# Side-chain swaps in a minibinder against a CdiI immunity protein

The starting design is a 78-residue minibinder that rests its third and fourth helices against a CdiI immunity protein domain-containing protein from Mycolicibacterium. All structures and binding effects here are model predictions, not experimental findings.

Target sequence, possibly one domain of the protein: MSEDSVSYAIQQFFGGNFHQDWDLEAENWQSVIDNYAVGKGPSRLHALAQDIDDLRQMHGEDELKVLMPRRAHAAYNPRPITYKEWLGLVADRLRGHAAAIEGGAAH

Starting binder: MSPLEKAVEQAEEVLKKGLSVDEIAERLADIVIENGVSPFDLYYATYRPKLFYLLDSRQRRQDVWEEMYDKVREKESQ

Here is the predicted structure of the unmutated complex.
């Protein structure tokens, strides 16, 4: 089957972290991001955030409603906010972690 | 027995062996390829009863998933 419209990085991240049982180890989506970031380098976090930004910029909300569960393997439903809004928040949070690591490394 | 059920049994045997993240990921990737199953289906089917139980930290479970997925992609790109 083809997954050409959704990168491997997006599939790996959402499929592994937002699967149907995502809430066994996290209280909310913010905690999922925080857990994911443990042990990741800032360049990997920035690259993922950019992939997410590209995805949300390429597609309208009606497309994302289909792509996220079907192609990105995300079982999490962000209602009441849109997928487009949620993806932006996820990318921002990933960049926040990257910045914190970079700032810590300076000290 | 379905291909997924067979893959899950094989994965369980791998997970019992106390192997490194890399070796577990390699063997799970082989299982995915040999049985023709989705890596997502295998991961989900083993998460609650097997990976969660046998891999006792969130970081190890995440590392195995990420490395297994990467290895499946490498094997399929050939």
């Amino acid at each position: 089957m083809s997954e050409d419209s959704v990168s491997y990085a997006i599939q790996q991240f959402f499929g592994g972290n937002f699967h149907q049982d995502w809430d066994l180890e996290a209280e909310n989506w913010q905690s999922v991001i925080d857990n994911y970031a443990v042990g990741k380098g800032p360049s990997r976090l920035h690259a993922l955030a950019q992939d997410i930004d590209d995805l949300r910029q390429m597609h309208g909300e009606d497309e994302l409603k289909v792509l996220m569960p079907r192609r990105a393997h995300a079982a999490y439903n962000p209602r009441p906010i849109t997928y487009k809004e949620w993806l932006g928040l996820v990318a921002d949070r990933l960049r926040g972690h990257a910045a914190a690591i970079e700032g810590g490394a300076a000290h | 027995m379905s291909p997924l059920e067979k893959a899950v049994e094989q994965a369980e045997e791998v997970l019992k062996k106390g192997l490194s993240v890399d070796e577990i990921a390699e063997r799970l990737a082989d299982i995915v390829i040999e049985n023709g199953v989705s890596p997502f289906d295998l991961y989900y089917a083993t998460y609650r009863p097997k990976l969660f139980y046998l891999l006792d930290s969130r970081q190890r479970r995440q590392d195995v998933w990420e490395e297994m997925y990467d290895k499946v992609r490498e094997k399929e790109s050939q």

On binder helix 3, F40 lies against target Q11, G15 and H73, and Y43 covers target G16 and H19. Binder Y47 meets target H19 and hydrogen-bonds to E25, while binder R48 pairs with target D21.

On helix 4, R58 and R61 form salt bridges to target E25, and E66 to target K40 and R44. Binder W65, E66, Y69 and D70 gather around target Q12, while Q62 and R73 lean on target Y36 and Y8, respectively.

## Trial 1: Y44R and R58I

The predicted effect of Y44R with R58I on affinity is strongly detrimental. Binder Y44 only grazes target Q20, but R58 engages both the backbone and carboxylate of target E25. Isoleucine cannot supply those polar bonds. The variant has no reliable pose, however, and neither swap can be blamed separately.

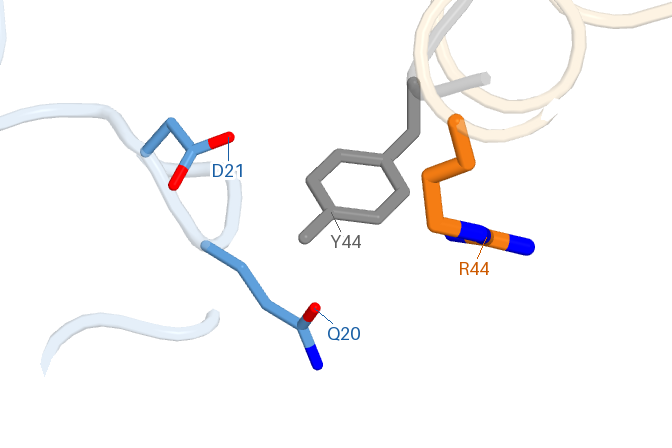
Y44R overlaid on the earlier pose, with the old side chain gray, the new one orange, and target Q20 and D21 blue. These views use one predicted model apiece and draw its polar contacts as dashes; the discussion ignores those that don't recur across predictions.

## Trial 2: Y47Q, R48K, R58K and E66G

Binding-wise, the variant with Y47Q, R48K, R58K and E66G is predicted to be severely impaired. No dependable complex emerges. The lysines retain positive charge, but glutamine removes the ring against target H19, and glycine removes the acid paired with target K40 and R44. Glycine may also loosen helix 4.

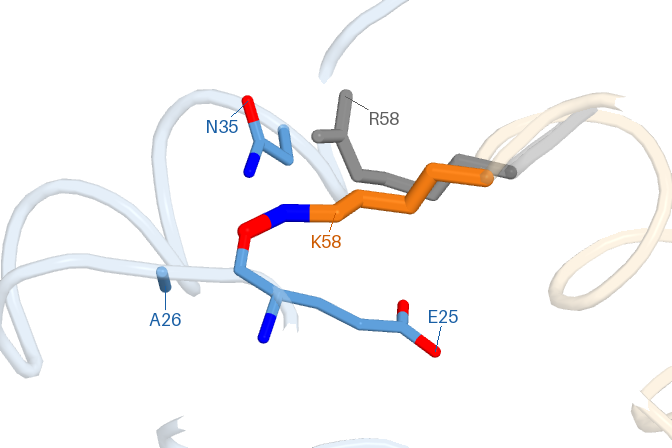
R58K beside target E25, A26 and N35.

## Trial 3: W65S

Relative to the current lead, W65S is predicted to strongly disfavor complex formation. Binder W65 lies over target G16 and hydrogen-bonds to the backbone of target Q12, whereas the serine variant cannot be placed with confidence. Glycine leaves a helix surface open to a broad ring, and serine is probably too small to cover it.

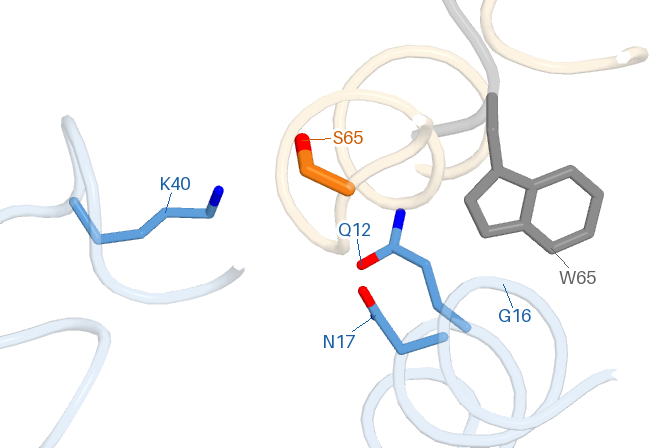
W65S overlaid on the earlier pose, near target Q12, G16, N17 and K40.

## Trial 4: Y43F, Y44Q, F52M and E66R

Once Y43F, Y44Q, F52M and E66R are made, the modelled interaction is badly undermined, and the pose is uncertain. Binder Y44 and loop residue F52 have little or no target contact to lose, and Y43F keeps its ring. E66R is the natural suspect, since it puts positive charge opposite target K40 and R44, but it is not tested alone.

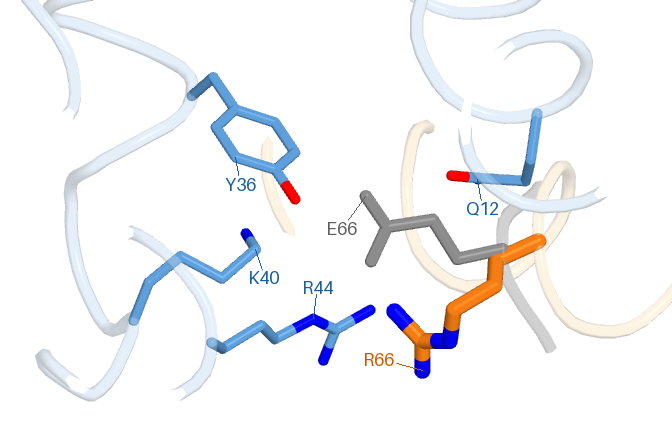
E66R beside target Q12, Y36, K40 and R44.

## Trial 5: Y47N, Q59M, R61K and E76V

With Y47N, Q59M, R61K and E76V, we'd expect binding to be much weaker than the current lead's. Binder Q59 is peripheral and E76 has no steady target contact, but Y47 and R61 both bond to target E25. Altering both may unsettle that site, although there is no trustworthy pose to check.

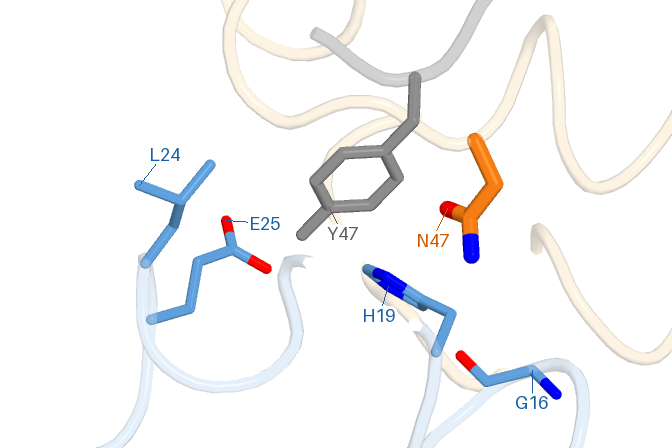
Y47N overlaid on the earlier pose, near target G16, H19, L24 and E25.

## Trial 6: Y44N

In the Y44N variant, predicted recognition of the target is far better. Where tyrosine on helix 3 merely brushes target Q20, asparagine settles against it and hydrogen-bonds to its backbone. The short amide seems to have the right reach, showing how a smaller residue can make the closer contact. Y44N is carried forward.

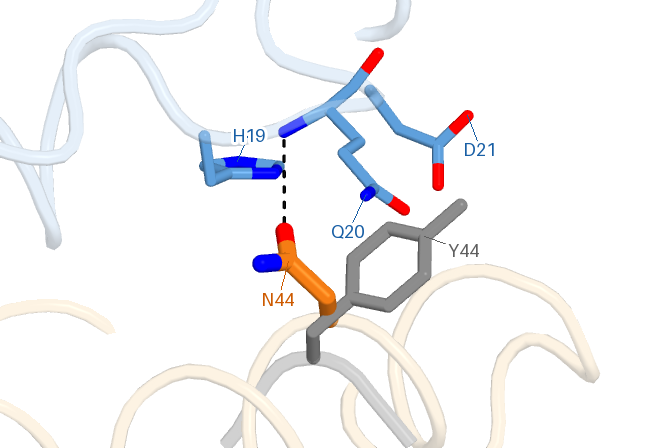
Y44N beside target H19, Q20 and D21.

## Trial 7: Q59L

The computed effect of Q59L on affinity is strongly detrimental. Binder Q59, on helix 4, only skims target V38 and K40, and leucine makes no lasting contact. That hardly explains so large a drop. The cost may be indirect: binder Y53 and R58 lose packing against target E25 and N35, respectively, and binder Q62 loses a hydrogen bond to the backbone of target Y36.

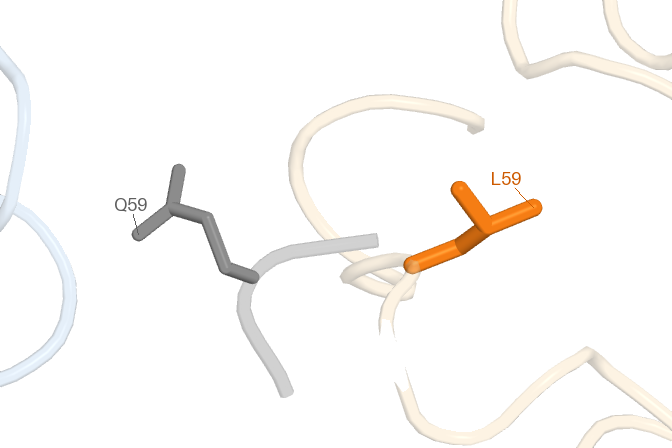
Q59L with the old binder laid onto the new pose and no target residue near enough to draw.

## Trial 8: F40H and R48K

In binding terms, the F40H and R48K variant is modelled as greatly impaired. Histidine keeps contact with target H73 but gives up Q11 and G15, perhaps because its ring is smaller and more polar. Binder R48 hydrogen-bonds to target Q20 in the current lead, while lysine scarcely reaches target D21. Either loss could matter.

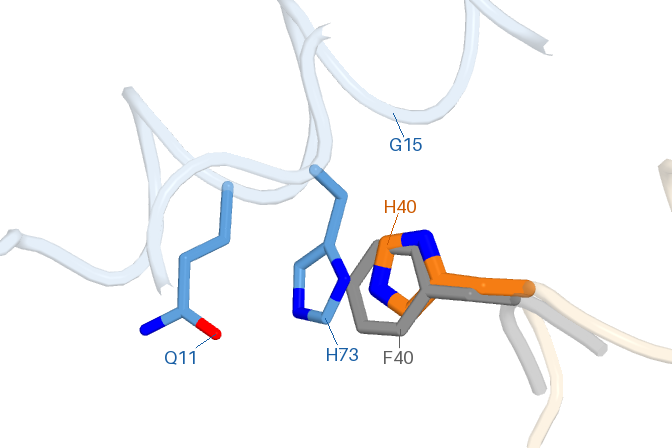
F40H beside target Q11, G15 and H73.

## Trial 9: F40Y and R58F

Compared with the current lead, F40Y with R58F is expected to disfavor complex formation sharply. Tyrosine adds a hydroxyl where binder F40 fits against target Q11, G15 and H73, and a rigid ring replaces the flexible arginine beside target N35. Crowding is plausible at either site, but the variant's placement is unresolved.

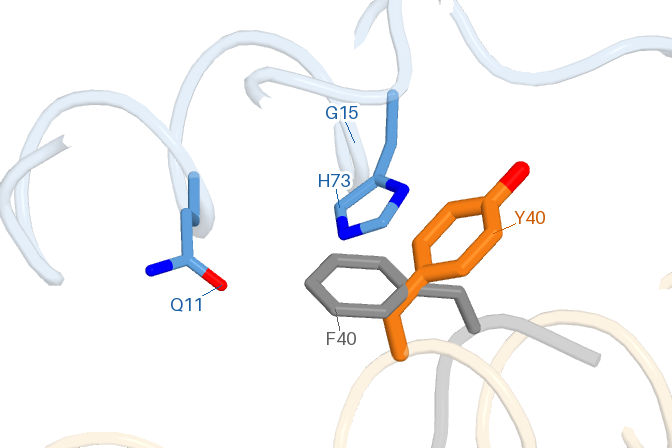
F40Y beside target Q11, G15 and H73.

## Trial 10: R48D, Y53H, R61L and D70E

With R48D, Y53H, R61L and D70E in place, the predicted interaction is severely undermined, leaving no convincing pose. In the current lead, binder loop residue Y53 touches target L24 and hydrogen-bonds to E25, and binder D70 bonds to target Q12. Besides altering these, the swaps remove binder R61's salt bridge and add an acid near target D21, probably a poor match for this acidic patch.

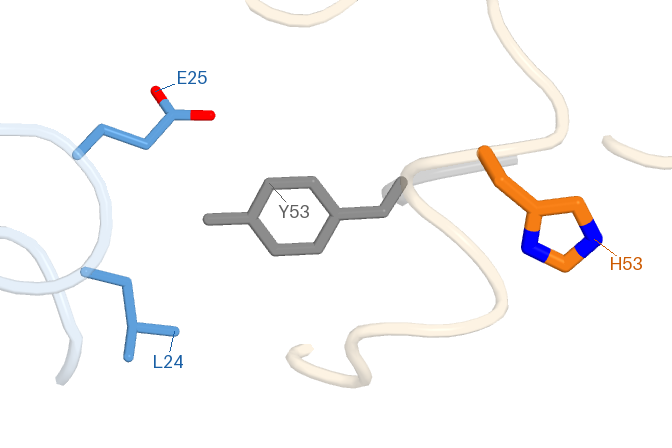
Y53H overlaid on the earlier pose, near target L24 and E25.

## Trial 11: Y43N, Q62M, E66V and Y69W

For Y43N, Q62M, E66V and Y69W together, we'd expect far weaker binding than the current lead's. The binder gives up a ring over target G16 and H19, an amide beside target Y36, and its salt bridges to target K40 and R44, while adding bulk near target Y8. With the new arrangement uncertain, these effects cannot be separated.

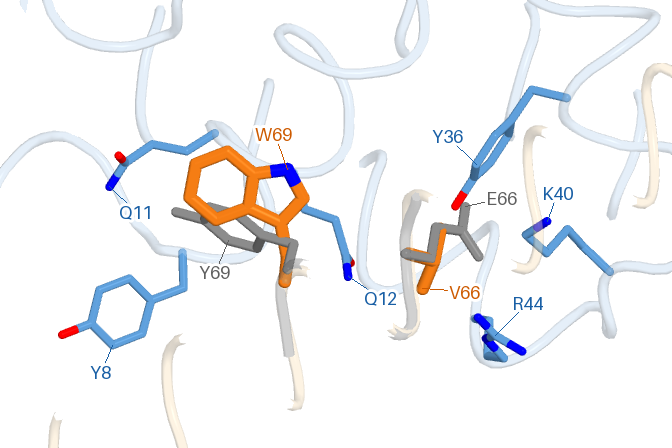
E66V and Y69W overlaid on the earlier pose, near target Y8, Q11, Q12, Y36, K40 and R44.

## Trial 12: D56P and Y69T

In the D56P and Y69T variant, recognition of the target is predicted to be better. Binder Y69 rests on target Y8 and Q12 and hydrogen-bonds to Q11. Threonine instead bonds to target Q12 and, through its own backbone, to target Y8. Elsewhere, binder N44 gains a backbone bond to target Q20 and binder R48 gains packing on target D21 and L24, while binder Y53 loses packing on target E25.

Binder position 56 makes no steady target contact either way, though proline may stiffen its loop. Both swaps are carried forward, with the credit unassigned.

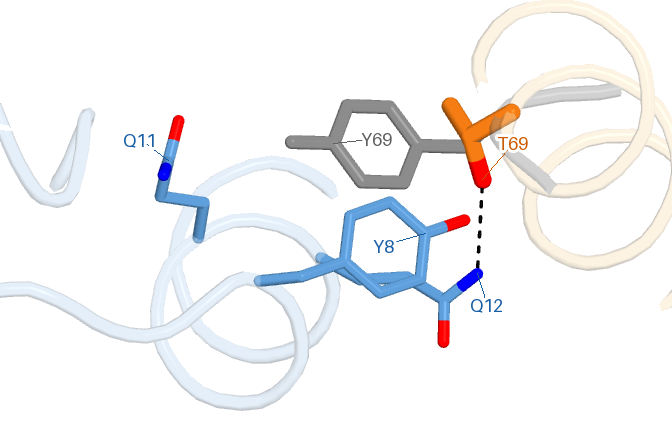
Y69T beside target Y8, Q11 and Q12.

## Trial 13: F40V, Y43F, Y47R and Q62L

The expected effect of F40V, Y43F, Y47R and Q62L on affinity is highly detrimental. The binder shifts: V40 retains only target H73, R47 loses tyrosine's hold on target H19, L24 and E25, and L62 meets target G16 instead of Y36. Binder F52 also loses its packing against target L24 and E25. Binder F43 still covers target G16 and H19, so the other swaps look likelier causes.

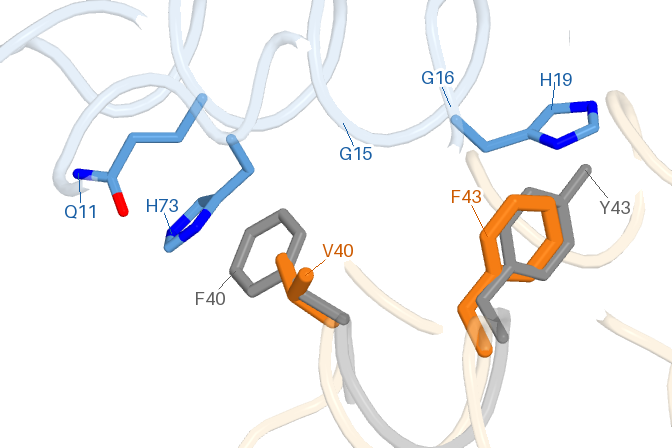
Y43F and F40V beside target Q11, G15, G16, H19 and H73.

## Trial 14: W65H and T69W

Binding-wise, the W65H and T69W variant is computed to be heavily impaired. Binder W65 spans target Q12, G15 and G16, a surface histidine hardly reaches. The new W69 lies against target Y8, Q11 and Q12, and binder Y43 and E66 gain contacts, but binder N44 loses its hydrogen bonds to target Q20. The added contacts apparently cannot replace those lost.

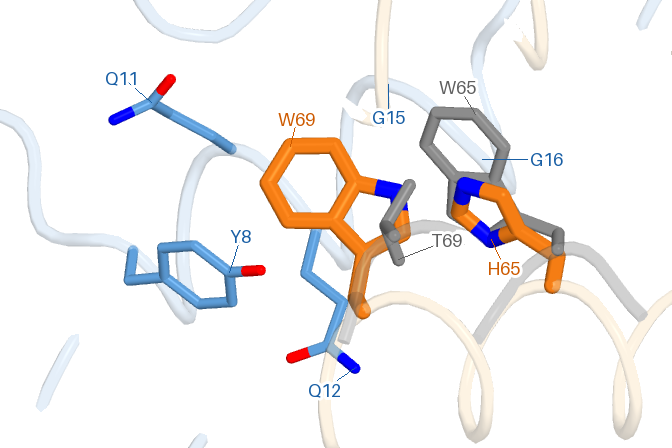
T69W and W65H beside target Y8, Q11, Q12, G15 and G16.

## Trial 15: Y47H

Relative to the current lead, Y47H is predicted to disfavor complex formation. Histidine stays against target H19 and picks up D21, but loses tyrosine's contact with target L24 and hydrogen bond to E25. Binder F52 also comes away from those two residues. The longer phenol seems better able to bridge from target H19 to E25.

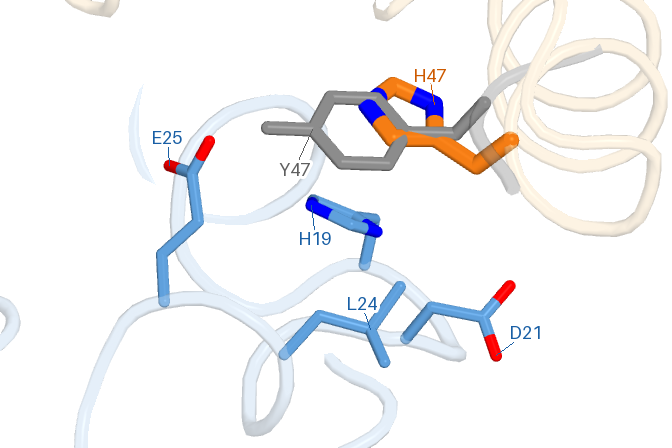
Y47H beside target H19, D21, L24 and E25.

## Trial 16: T46S, P49K, L54P and R58L

Once T46S, P49K, L54P and R58L are made, the modelled interaction is strengthened. In the current lead, binder R58 lies against target E25 and N35 without a salt bridge, and leucine preserves that packing. Binder Y53 and Q62 gain hydrogen bonds to target E25 and N17, respectively, although some contact with target Q20 and L24 is lost.

The other three positions have no steady target contact. Removing a proline from helix 3 and adding one to the loop might help shape the binder, but no swap is isolated. All four are kept.

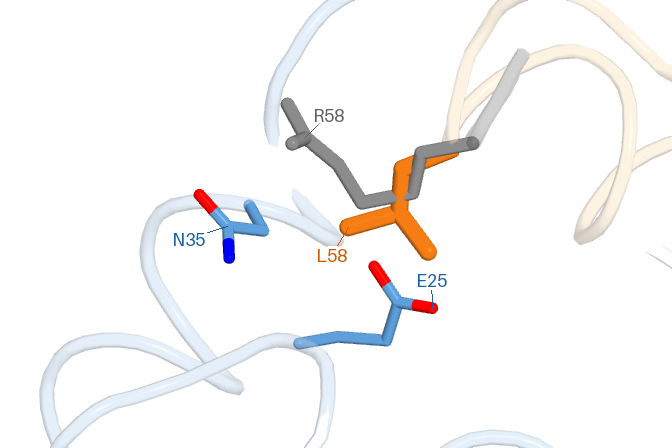
R58L beside target E25 and N35.

## The final design and what the target wants

The best design comes from trial 16 and carries Y44N, T46S, P49K, L54P, D56P, R58L and Y69T. It is predicted to bind far better than the start, with a confidently modelled interface.

Final binder: MSPLEKAVEQAEEVLKKGLSVDEIAERLADIVIENGVSPFDLYNASYRKKLFYPLPSLQRRQDVWEEMTDKVREKESQ

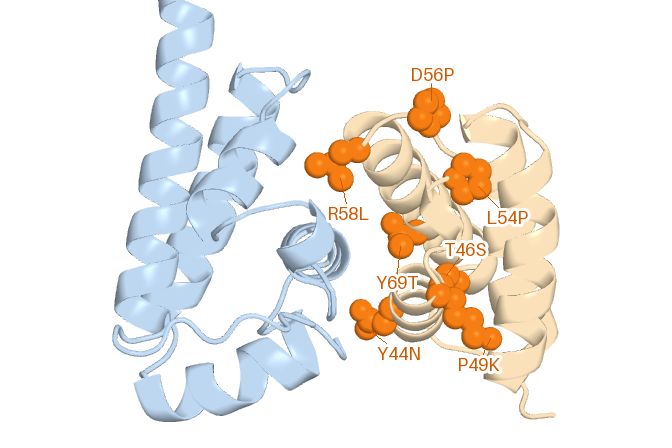
The final complex, with the target pale blue, the binder pale orange, and side chains that differ from the start as orange spheres.

The predictions favor aromatic cover around target G15, G16 and H19, supplied by binder F40, Y43, Y47 and W65. Single swaps support tryptophan at 65 and tyrosine at 47, while the evidence for 40 and 43 comes only from combinations.

Around these rings, they favor short polar side chains: most clearly binder N44 at the backbone of target Q20, and more tentatively binder T69 and D70 near target Y8 and Q12. Charges are complementary, with binder R48 facing target D21, binder R61 facing target E25, and binder E66 facing target K40 and R44. Binder Y53 adds a hydrogen bond to target E25, and leucine can serve at binder position 58, at least alongside its companion swaps.

The predictions argue against shrinking the central rings or removing or reversing those paired charges. They also disfavor leucine in place of binder Q59, so a residue with little direct contact should not be assumed free to change.